# Nanobody design against the thioesterase YigI

The target is the medium/long-chain acyl-CoA thioesterase YigI from Gammaproteobacteria.

Target sequence: MSDLLELGRWSLSQQPFSCLMETKFEKAEKGDVVLSLDVRDEFKQNYGAVHGGVISYMIDVGLAYAAASEIRDCVTSELKINYLRPAVGEKIVARAKSIHVGSRQVVCECQVFSRHAEEEILVAIGIGTVNRVTDNRQN

Starting nanobody, numbered sequentially along the chain: QVQLVESGGGLVQAGDSLRLSCAASGRFSRFSAIGWFRQAPGKERERVASINLGTDREDYADSVKGRFTISRDNAKRTLYLQMNTLKPEDTAVYYCAAWRGHFFPYWGQGTQVTVSS

Computed backbone of the complex, before any changes:
């Protein structure tokens, strides 16, 4: 069932930064999400590869949505990123999954691919912890 | 935590009107957006109408434009969907949804709307 996909697309469309990046939701299942964006010149560093900041954004949003598909309101506590290869394709794809769902936090992983035509190359990997937001701030 | 309870569904004939209500457990000021979704048997859940609470912008699916109107009453913490000129294609479970500015919205249990020809 892809109920989460339409909800994720709705929430993404309400986030100004993700709208600026033109990020797309490709898949949204419990604990398993895929996001993408099309590379623009503004995303490139001075040698033509996609800037590490764009890669880190894709990991951050991917980990958060993977966790949010398991729990409701949440915020990223920490993430660690390994940049593996230059991202030189025209599309960036982030595939994120939950690893462990605890009572107050979810640990997630994310793989980021650079796509050129039909070929994808792994360019970064991340792991992070996403915490539940407590309800006491809502009163 | 956040509870949303839909009501007003039922069995009606094509051409009829219905008004759905959604009671929220908290003030709408706690949310960034509110709306209605629906799910027909064997189909994916789709957005019907929504209100962005920061801008008051209303958005409608093409299939319901001109026939459905979303509205709200902040004092009563209630969201409404006025559905006019109902068609058999509008048959679905209708869900109220609320988004607090975090990733996935909350939603209710749904209310059945059945439109006979």

All structures and binding changes here are computed predictions for each variant, not measurements.

Trial 1. With F103→L in the nanobody's CDR3, predicted affinity is essentially unchanged. Neither version settles into a reliable position on the target, so the comparison says little about what this residue needs. The starting design remains the reference.

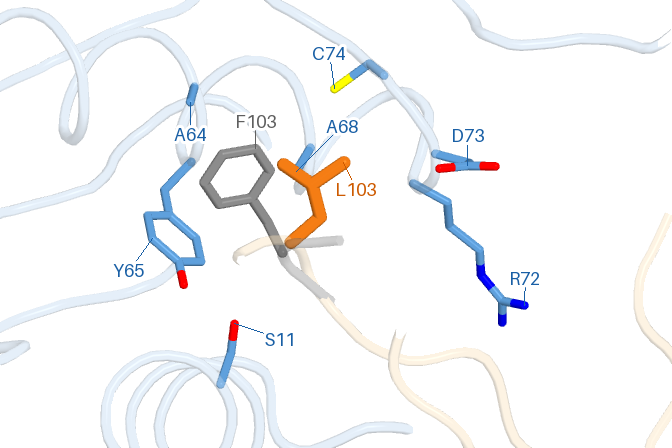
F103→L near target Y65, A68 and D73, with the old side chain in gray, the new one in orange and target residues in blue. Dashes in these pictures mark polar contacts in a single prediction; the text goes by what most predictions agree on, which may be fewer bonds.

Trial 2. S32→V in CDR1 makes the modelled interaction much stronger. The nanobody now has a defined placement, yet V32 makes no consistent contact with the target, so contacts do not explain the gain. The branched, nonpolar valine may act indirectly by shaping CDR1 or supporting a neighboring loop. This variant becomes the reference.

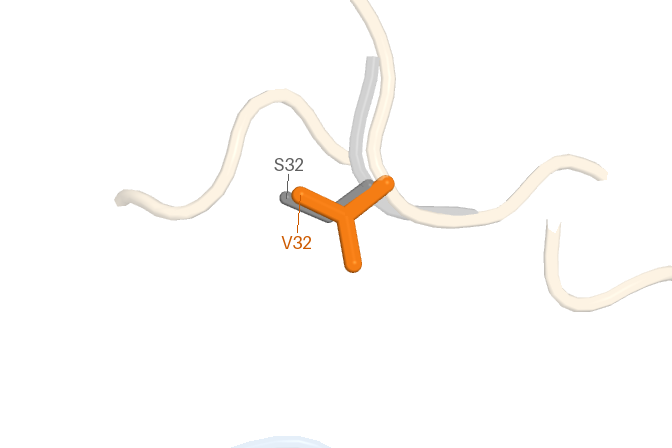
S32→V, with no target residue close enough to be drawn.

Trial 3. W99→L + F104→L, both in CDR3, increases predicted affinity. The nanobody shifts on the target. L99 keeps the tryptophan's contacts with target W10 and S11 but loses Q15 and some contact with Q14. Position 104 leaves a largely hydrophobic patch formed by target L4, G8, F25, Y65, A68 and S69 and makes a backbone hydrogen bond to R72, while the binder's F103 takes over the patch. Binder S50 and A97 also engage target W10, and framework R47 gains a backbone hydrogen bond to target E6. The smaller side chains may allow a better seating, though neither swap can be credited alone. Both enter the reference.

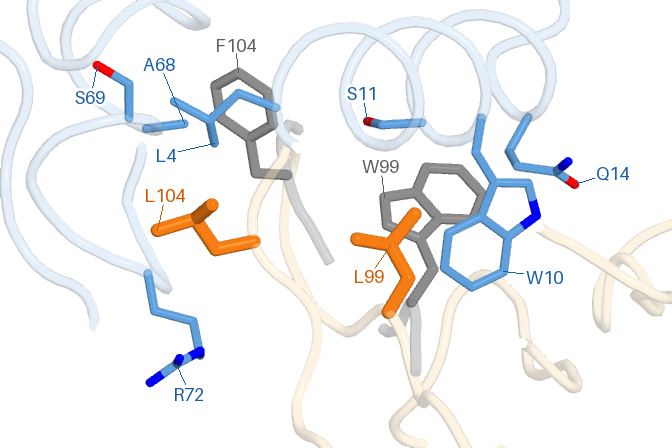
W99→L + F104→L, with target L4, W10, S11, Q14 and R72.

Trial 4. A97→H + R100→K in CDR3 ranks far worse. Locally little changes: H97 still lies against target W10, and K100 keeps the salt bridges to D73 and D135. The framework, however, loses the contacts of F37, R45 and R47 with target L7, D3 and E6, despite some new contacts from CDR1. Histidine may be too bulky beside W10, but its effect cannot be separated from the lysine's.

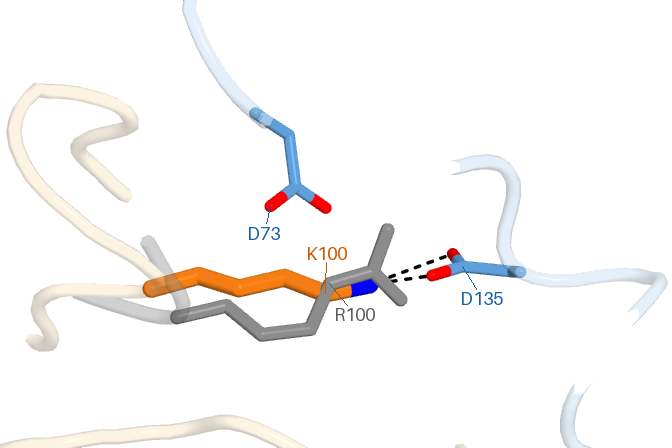
R100→K, with target D73 and D135.

Trial 5. G26→V in CDR1 leaves predicted affinity about where it was. The glycine has no regular partner, and the valine only grazes N139 at the target's C-terminus. This position appears peripheral, and the swap is not kept.

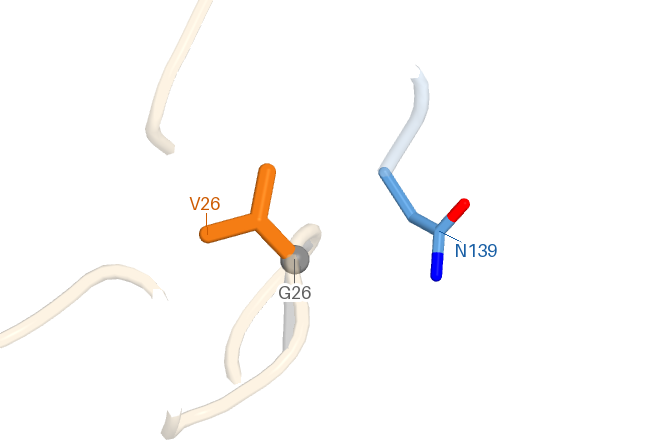
G26→V, with target N139.

Trial 6. G101→N + F103→D in CDR3 is predicted to destabilize the complex severely. N101 loses the glycine's backbone hydrogen bond to target D73. D103 gives up the whole hydrophobic patch, and although it forms hydrogen bonds with target S11, D73 and C74, its negative charge sits close to that of D73. Lost nonpolar burial and charge repulsion are plausible causes, with the asparagine possibly adding to the cost.

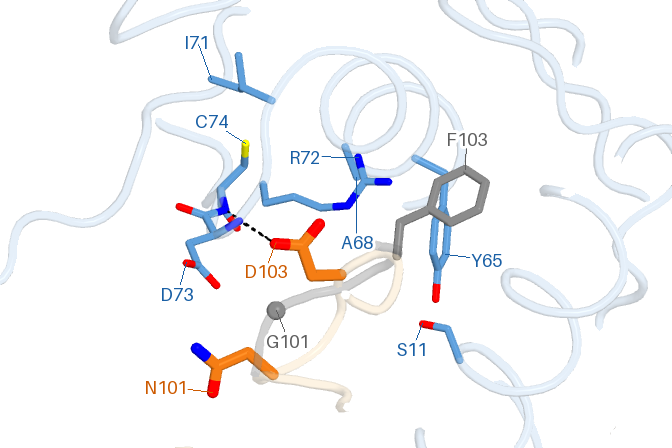
G101→N + F103→D, with target S11, Y65, A68, D73 and C74.

Trial 7. After A33→N in CDR1 + L104→I in CDR3, predicted affinity is far lower. N33 stays against target W10 and Q14 and adds a hydrogen bond to Q14, while I104 keeps the backbone bond to R72. Binder R47 trades its backbone bond with target E6 for a salt bridge. These modest changes do not account for so large a drop.

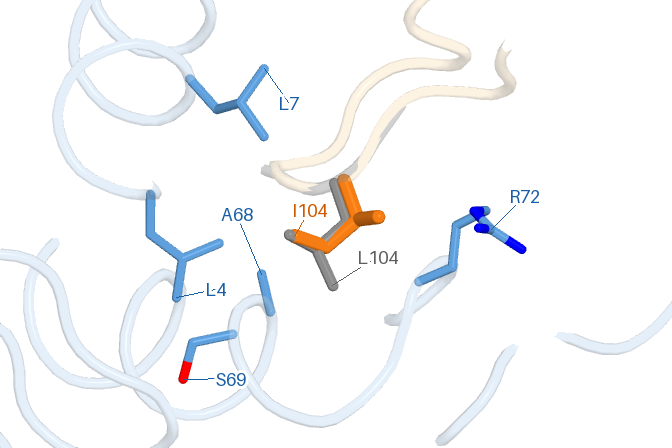
L104→I, with target L4, L7, A68, S69 and R72.

Trial 8. With G101→S + P105→V in CDR3, the modelled interaction gets stronger. Serine offers a hydroxyl and hydrogen-bonds to target D73, which the glycine reached through its backbone. V105 keeps the proline's nonpolar contacts with target L7 and W10 but loses its backbone bond to R72. Nearby, binder H102 settles against target A64 and A68, L104 exchanges its bond to R72 for side-chain contact, and Y106 loses some contact with R72 and D73. Removing proline's constraint may let the loop fit more closely, although the swaps are not tested separately. The pair is carried into the reference.

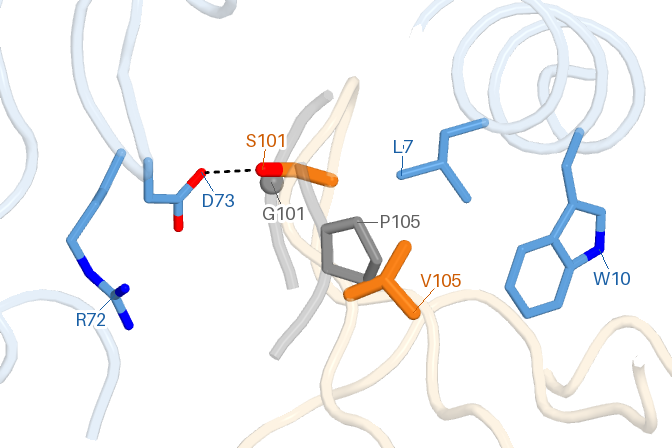
G101→S + P105→V, with target L7, W10, R72 and D73.

Trial 9. Predicted affinity decreases with S50→G in CDR2 + V105→I in CDR3. Glycine loses both the hydrogen bond and the close contact that serine makes with target W10. I105 touches L7 and W10 just as valine does, and binder F103 slips away from target A28. The missing hydroxyl is the most visible loss, though the larger isoleucine could contribute.

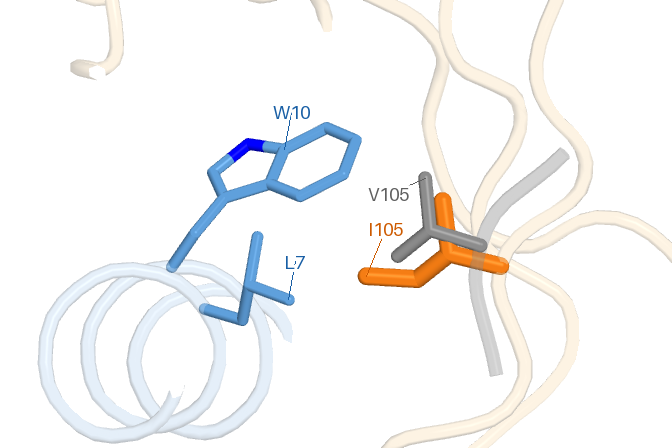
V105→I, with target L7 and W10.

Trial 10. S29→Y in CDR1 + S50→D in CDR2 ranks level with the reference. Y29 only brushes target Q138. D50 preserves the hydrogen bond to target W10 and adds one to Q14, while binder A33, F37 and R47 lose contacts with W10, L7 and E6, respectively. A short hydrogen-bond acceptor seems tolerated at position 50, but neither swap is kept.

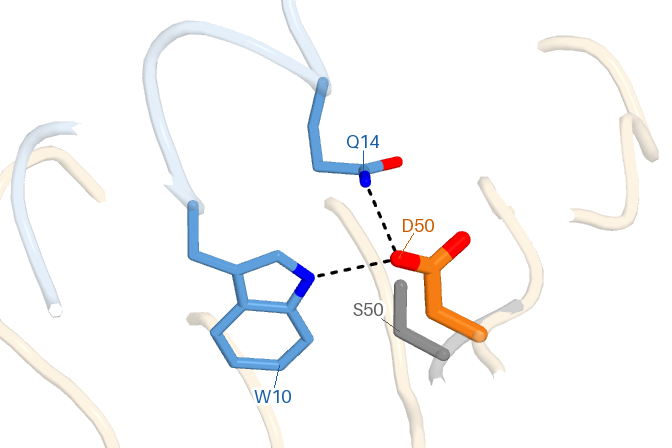
S50→D, with target W10 and Q14.

Trial 11. G35→E at the end of CDR1 makes the modelled interaction much weaker. The glycine only just reaches target W10, whereas glutamate presses against it and forms a hydrogen bond. In exchange, framework F37 loses target L7 and W10, and R47 loses its backbone bond to E6. The absence of a side chain at 35 probably leaves the room W10 needs to sit against the nanobody.

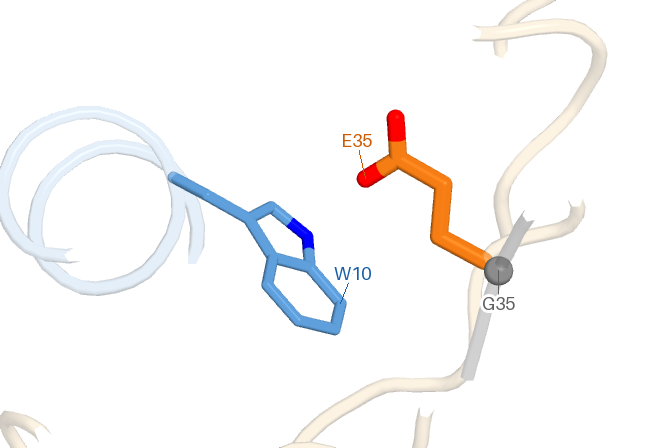
G35→E, with target W10.

Trial 12. For N52→L in CDR2 + L99→Y in CDR3, predicted affinity decreases sharply. N52 hydrogen-bonds to both the backbone and side chain of target Q14, and leucine can only rest against that residue. Y99 retains contact with target W10, S11 and Q14 and adds a bond to S11. Lost polar pairing is a likely cost, and a large ring at 99 may be another.

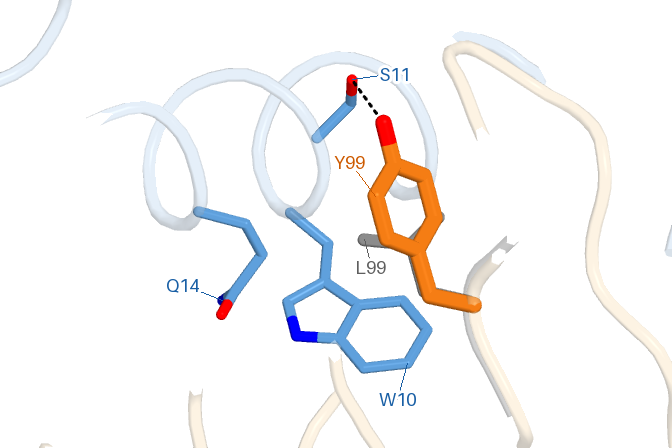
L99→Y, with target W10, S11 and Q14.

Trial 13. S50→Y in CDR2 ranks worse. Tyrosine touches target W10 and Q14 and hydrogen-bonds to Q14, but the serine's bond to W10 disappears, as does the contact between binder R47 and W10. Its hydroxyl is presumably too far from the backbone to stand in for serine's.

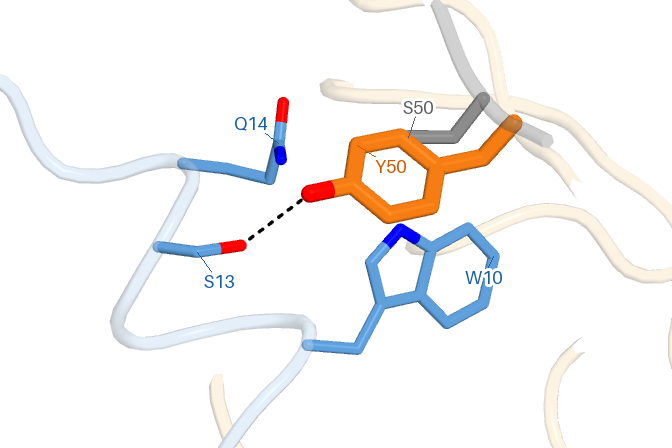
S50→Y, with target W10, S13 and Q14.

Trial 14. R27→K in CDR1 + S50→L in CDR2 gives a much lower predicted affinity. Position 27 loses only a glancing contact with target N139. L50 touches target W10 but cannot hydrogen-bond to it, and binder F37 and R47 lose L7 and W10, respectively. The contacts point toward the leucine, although a share for K27 cannot be excluded.

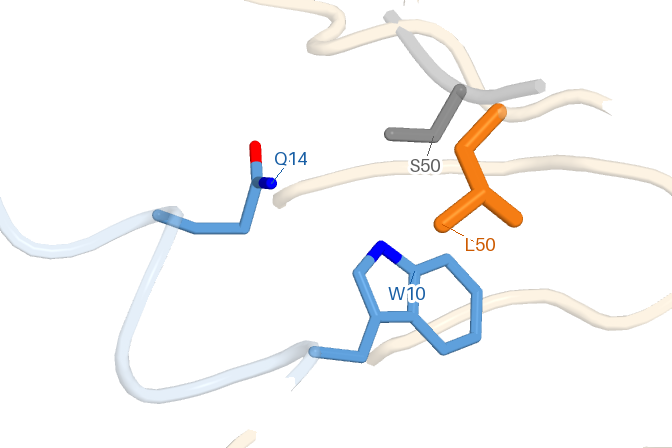
S50→L, with target W10 and Q14.

Trial 15. S50→F in CDR2 is predicted to destabilize the complex. The ring lies against target W10, but the hydrogen bond is gone. Every variant at 50 that loses this bond ranks worse, while the aspartate variant keeps it and holds level, suggesting that the bond matters more than added nonpolar surface.

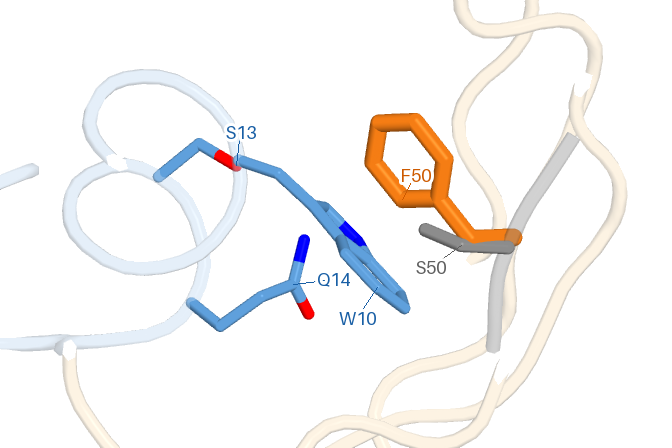
S50→F, with target W10, S13 and Q14.

Trial 16. With D59→P in CDR2, predicted affinity is lower. Only a faint contact with target Q14 is lost, and binder R47 and N52 actually gain contacts with E6 and Q14. The contacts leave the decrease unexplained, though proline may disturb the strand it sits in.

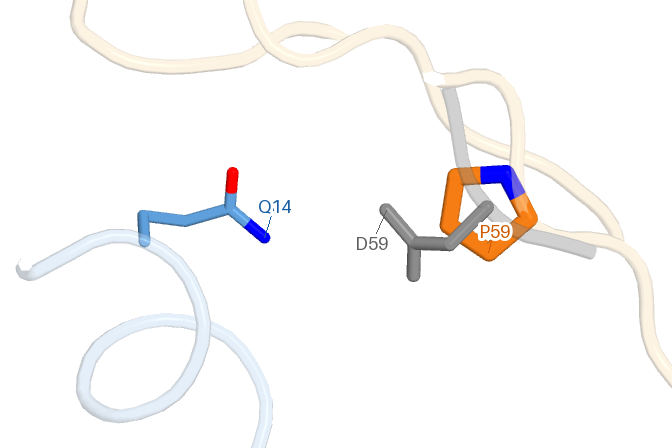
D59→P, with target Q14.

Trial 17. R27→G in CDR1 + F103→I in CDR3 greatly weakens the modelled interaction. G27 loses the slight touch with target N139. I103 still meets target L4, L7, Y65, A68 and S69 but no longer reaches G8, F25 or A28. Isoleucine probably underfills the patch that the phenyl ring covers, though glycine may also loosen CDR1.

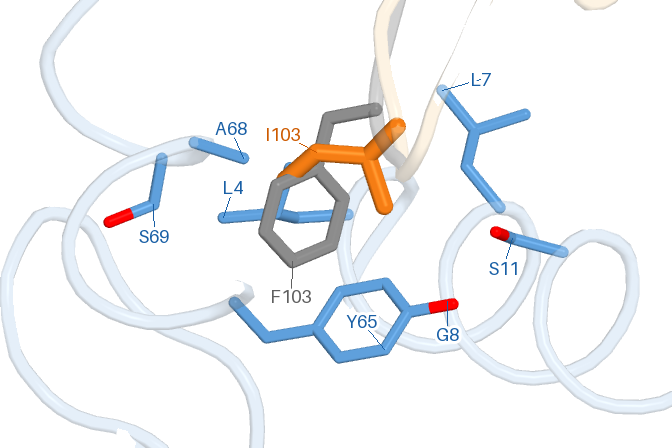
F103→I, with target L4, L7, G8, Y65, A68 and S69.

Trial 18. G35→L in CDR1 ranks far below the reference. Leucine contacts target W10, but the nanobody shifts, binder A33 loses W10, and F37 loses both L7 and W10. Since charged and nonpolar side chains cause similar losses here, crowding is the likeliest explanation.

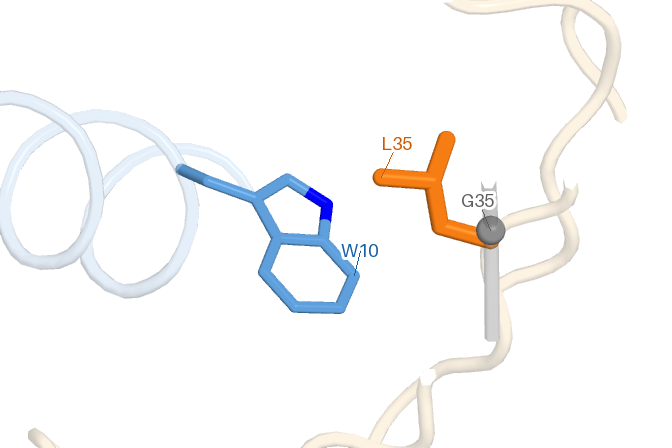
G35→L, with target W10.

The best design is the reference from trial 8, carrying S32→V + W99→L + G101→S + F104→L + P105→V. It ranks far better than the start, and its interface is predicted with confidence.

Final sequence: QVQLVESGGGLVQAGDSLRLSCAASGRFSRFVAIGWFRQAPGKERERVASINLGTDREDYADSVKGRFTISRDNAKRTLYLQMNTLKPEDTAVYYCAALRSHFLVYWGQGTQVTVSS

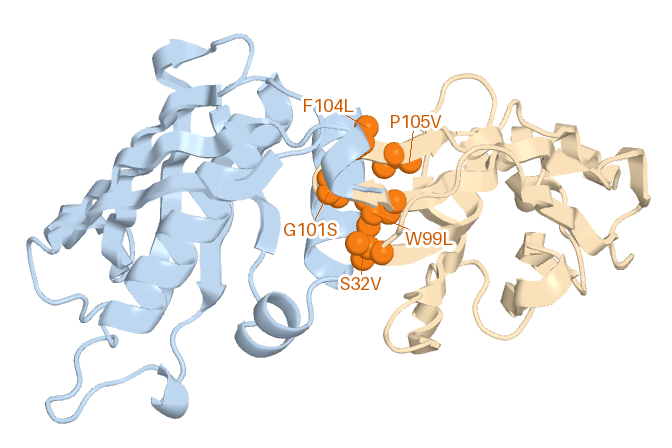
The final complex, with the target in pale blue, the nanobody in pale orange and side chains that differ from the start as orange spheres.

The predictions favor a binder that makes room for W10 on the target's N-terminal helix. That means glycine at binder position 35 and a short hydrogen-bonding side chain such as serine at 50, with A33, F37, A97, L99 and V105 forming the nonpolar surroundings. They also favor F103 filling the patch lined by target L4, L7, G8, F25, A28, Y65, A68 and S69, although the evidence for this comes from paired swaps.

Around these anchors, the favored design has polar partners: N52 for target Q14, and the positive R100 and hydroxyl-bearing S101 for target D73. Leucine at 104 lies along target R72 and D73. Valine at 32 gives the clearest single predicted gain and touches target Q14 in the final model, but how it helps remains uncertain.

The predictions argue against a side chain at 35, a bulky residue at 50 and proline at 59, and less directly against a smaller or acidic residue at 103. A new hydrogen bond is a poor guide by itself, since several variants gain one and still rank worse, often while the framework loses contact with target E6, L7 or W10.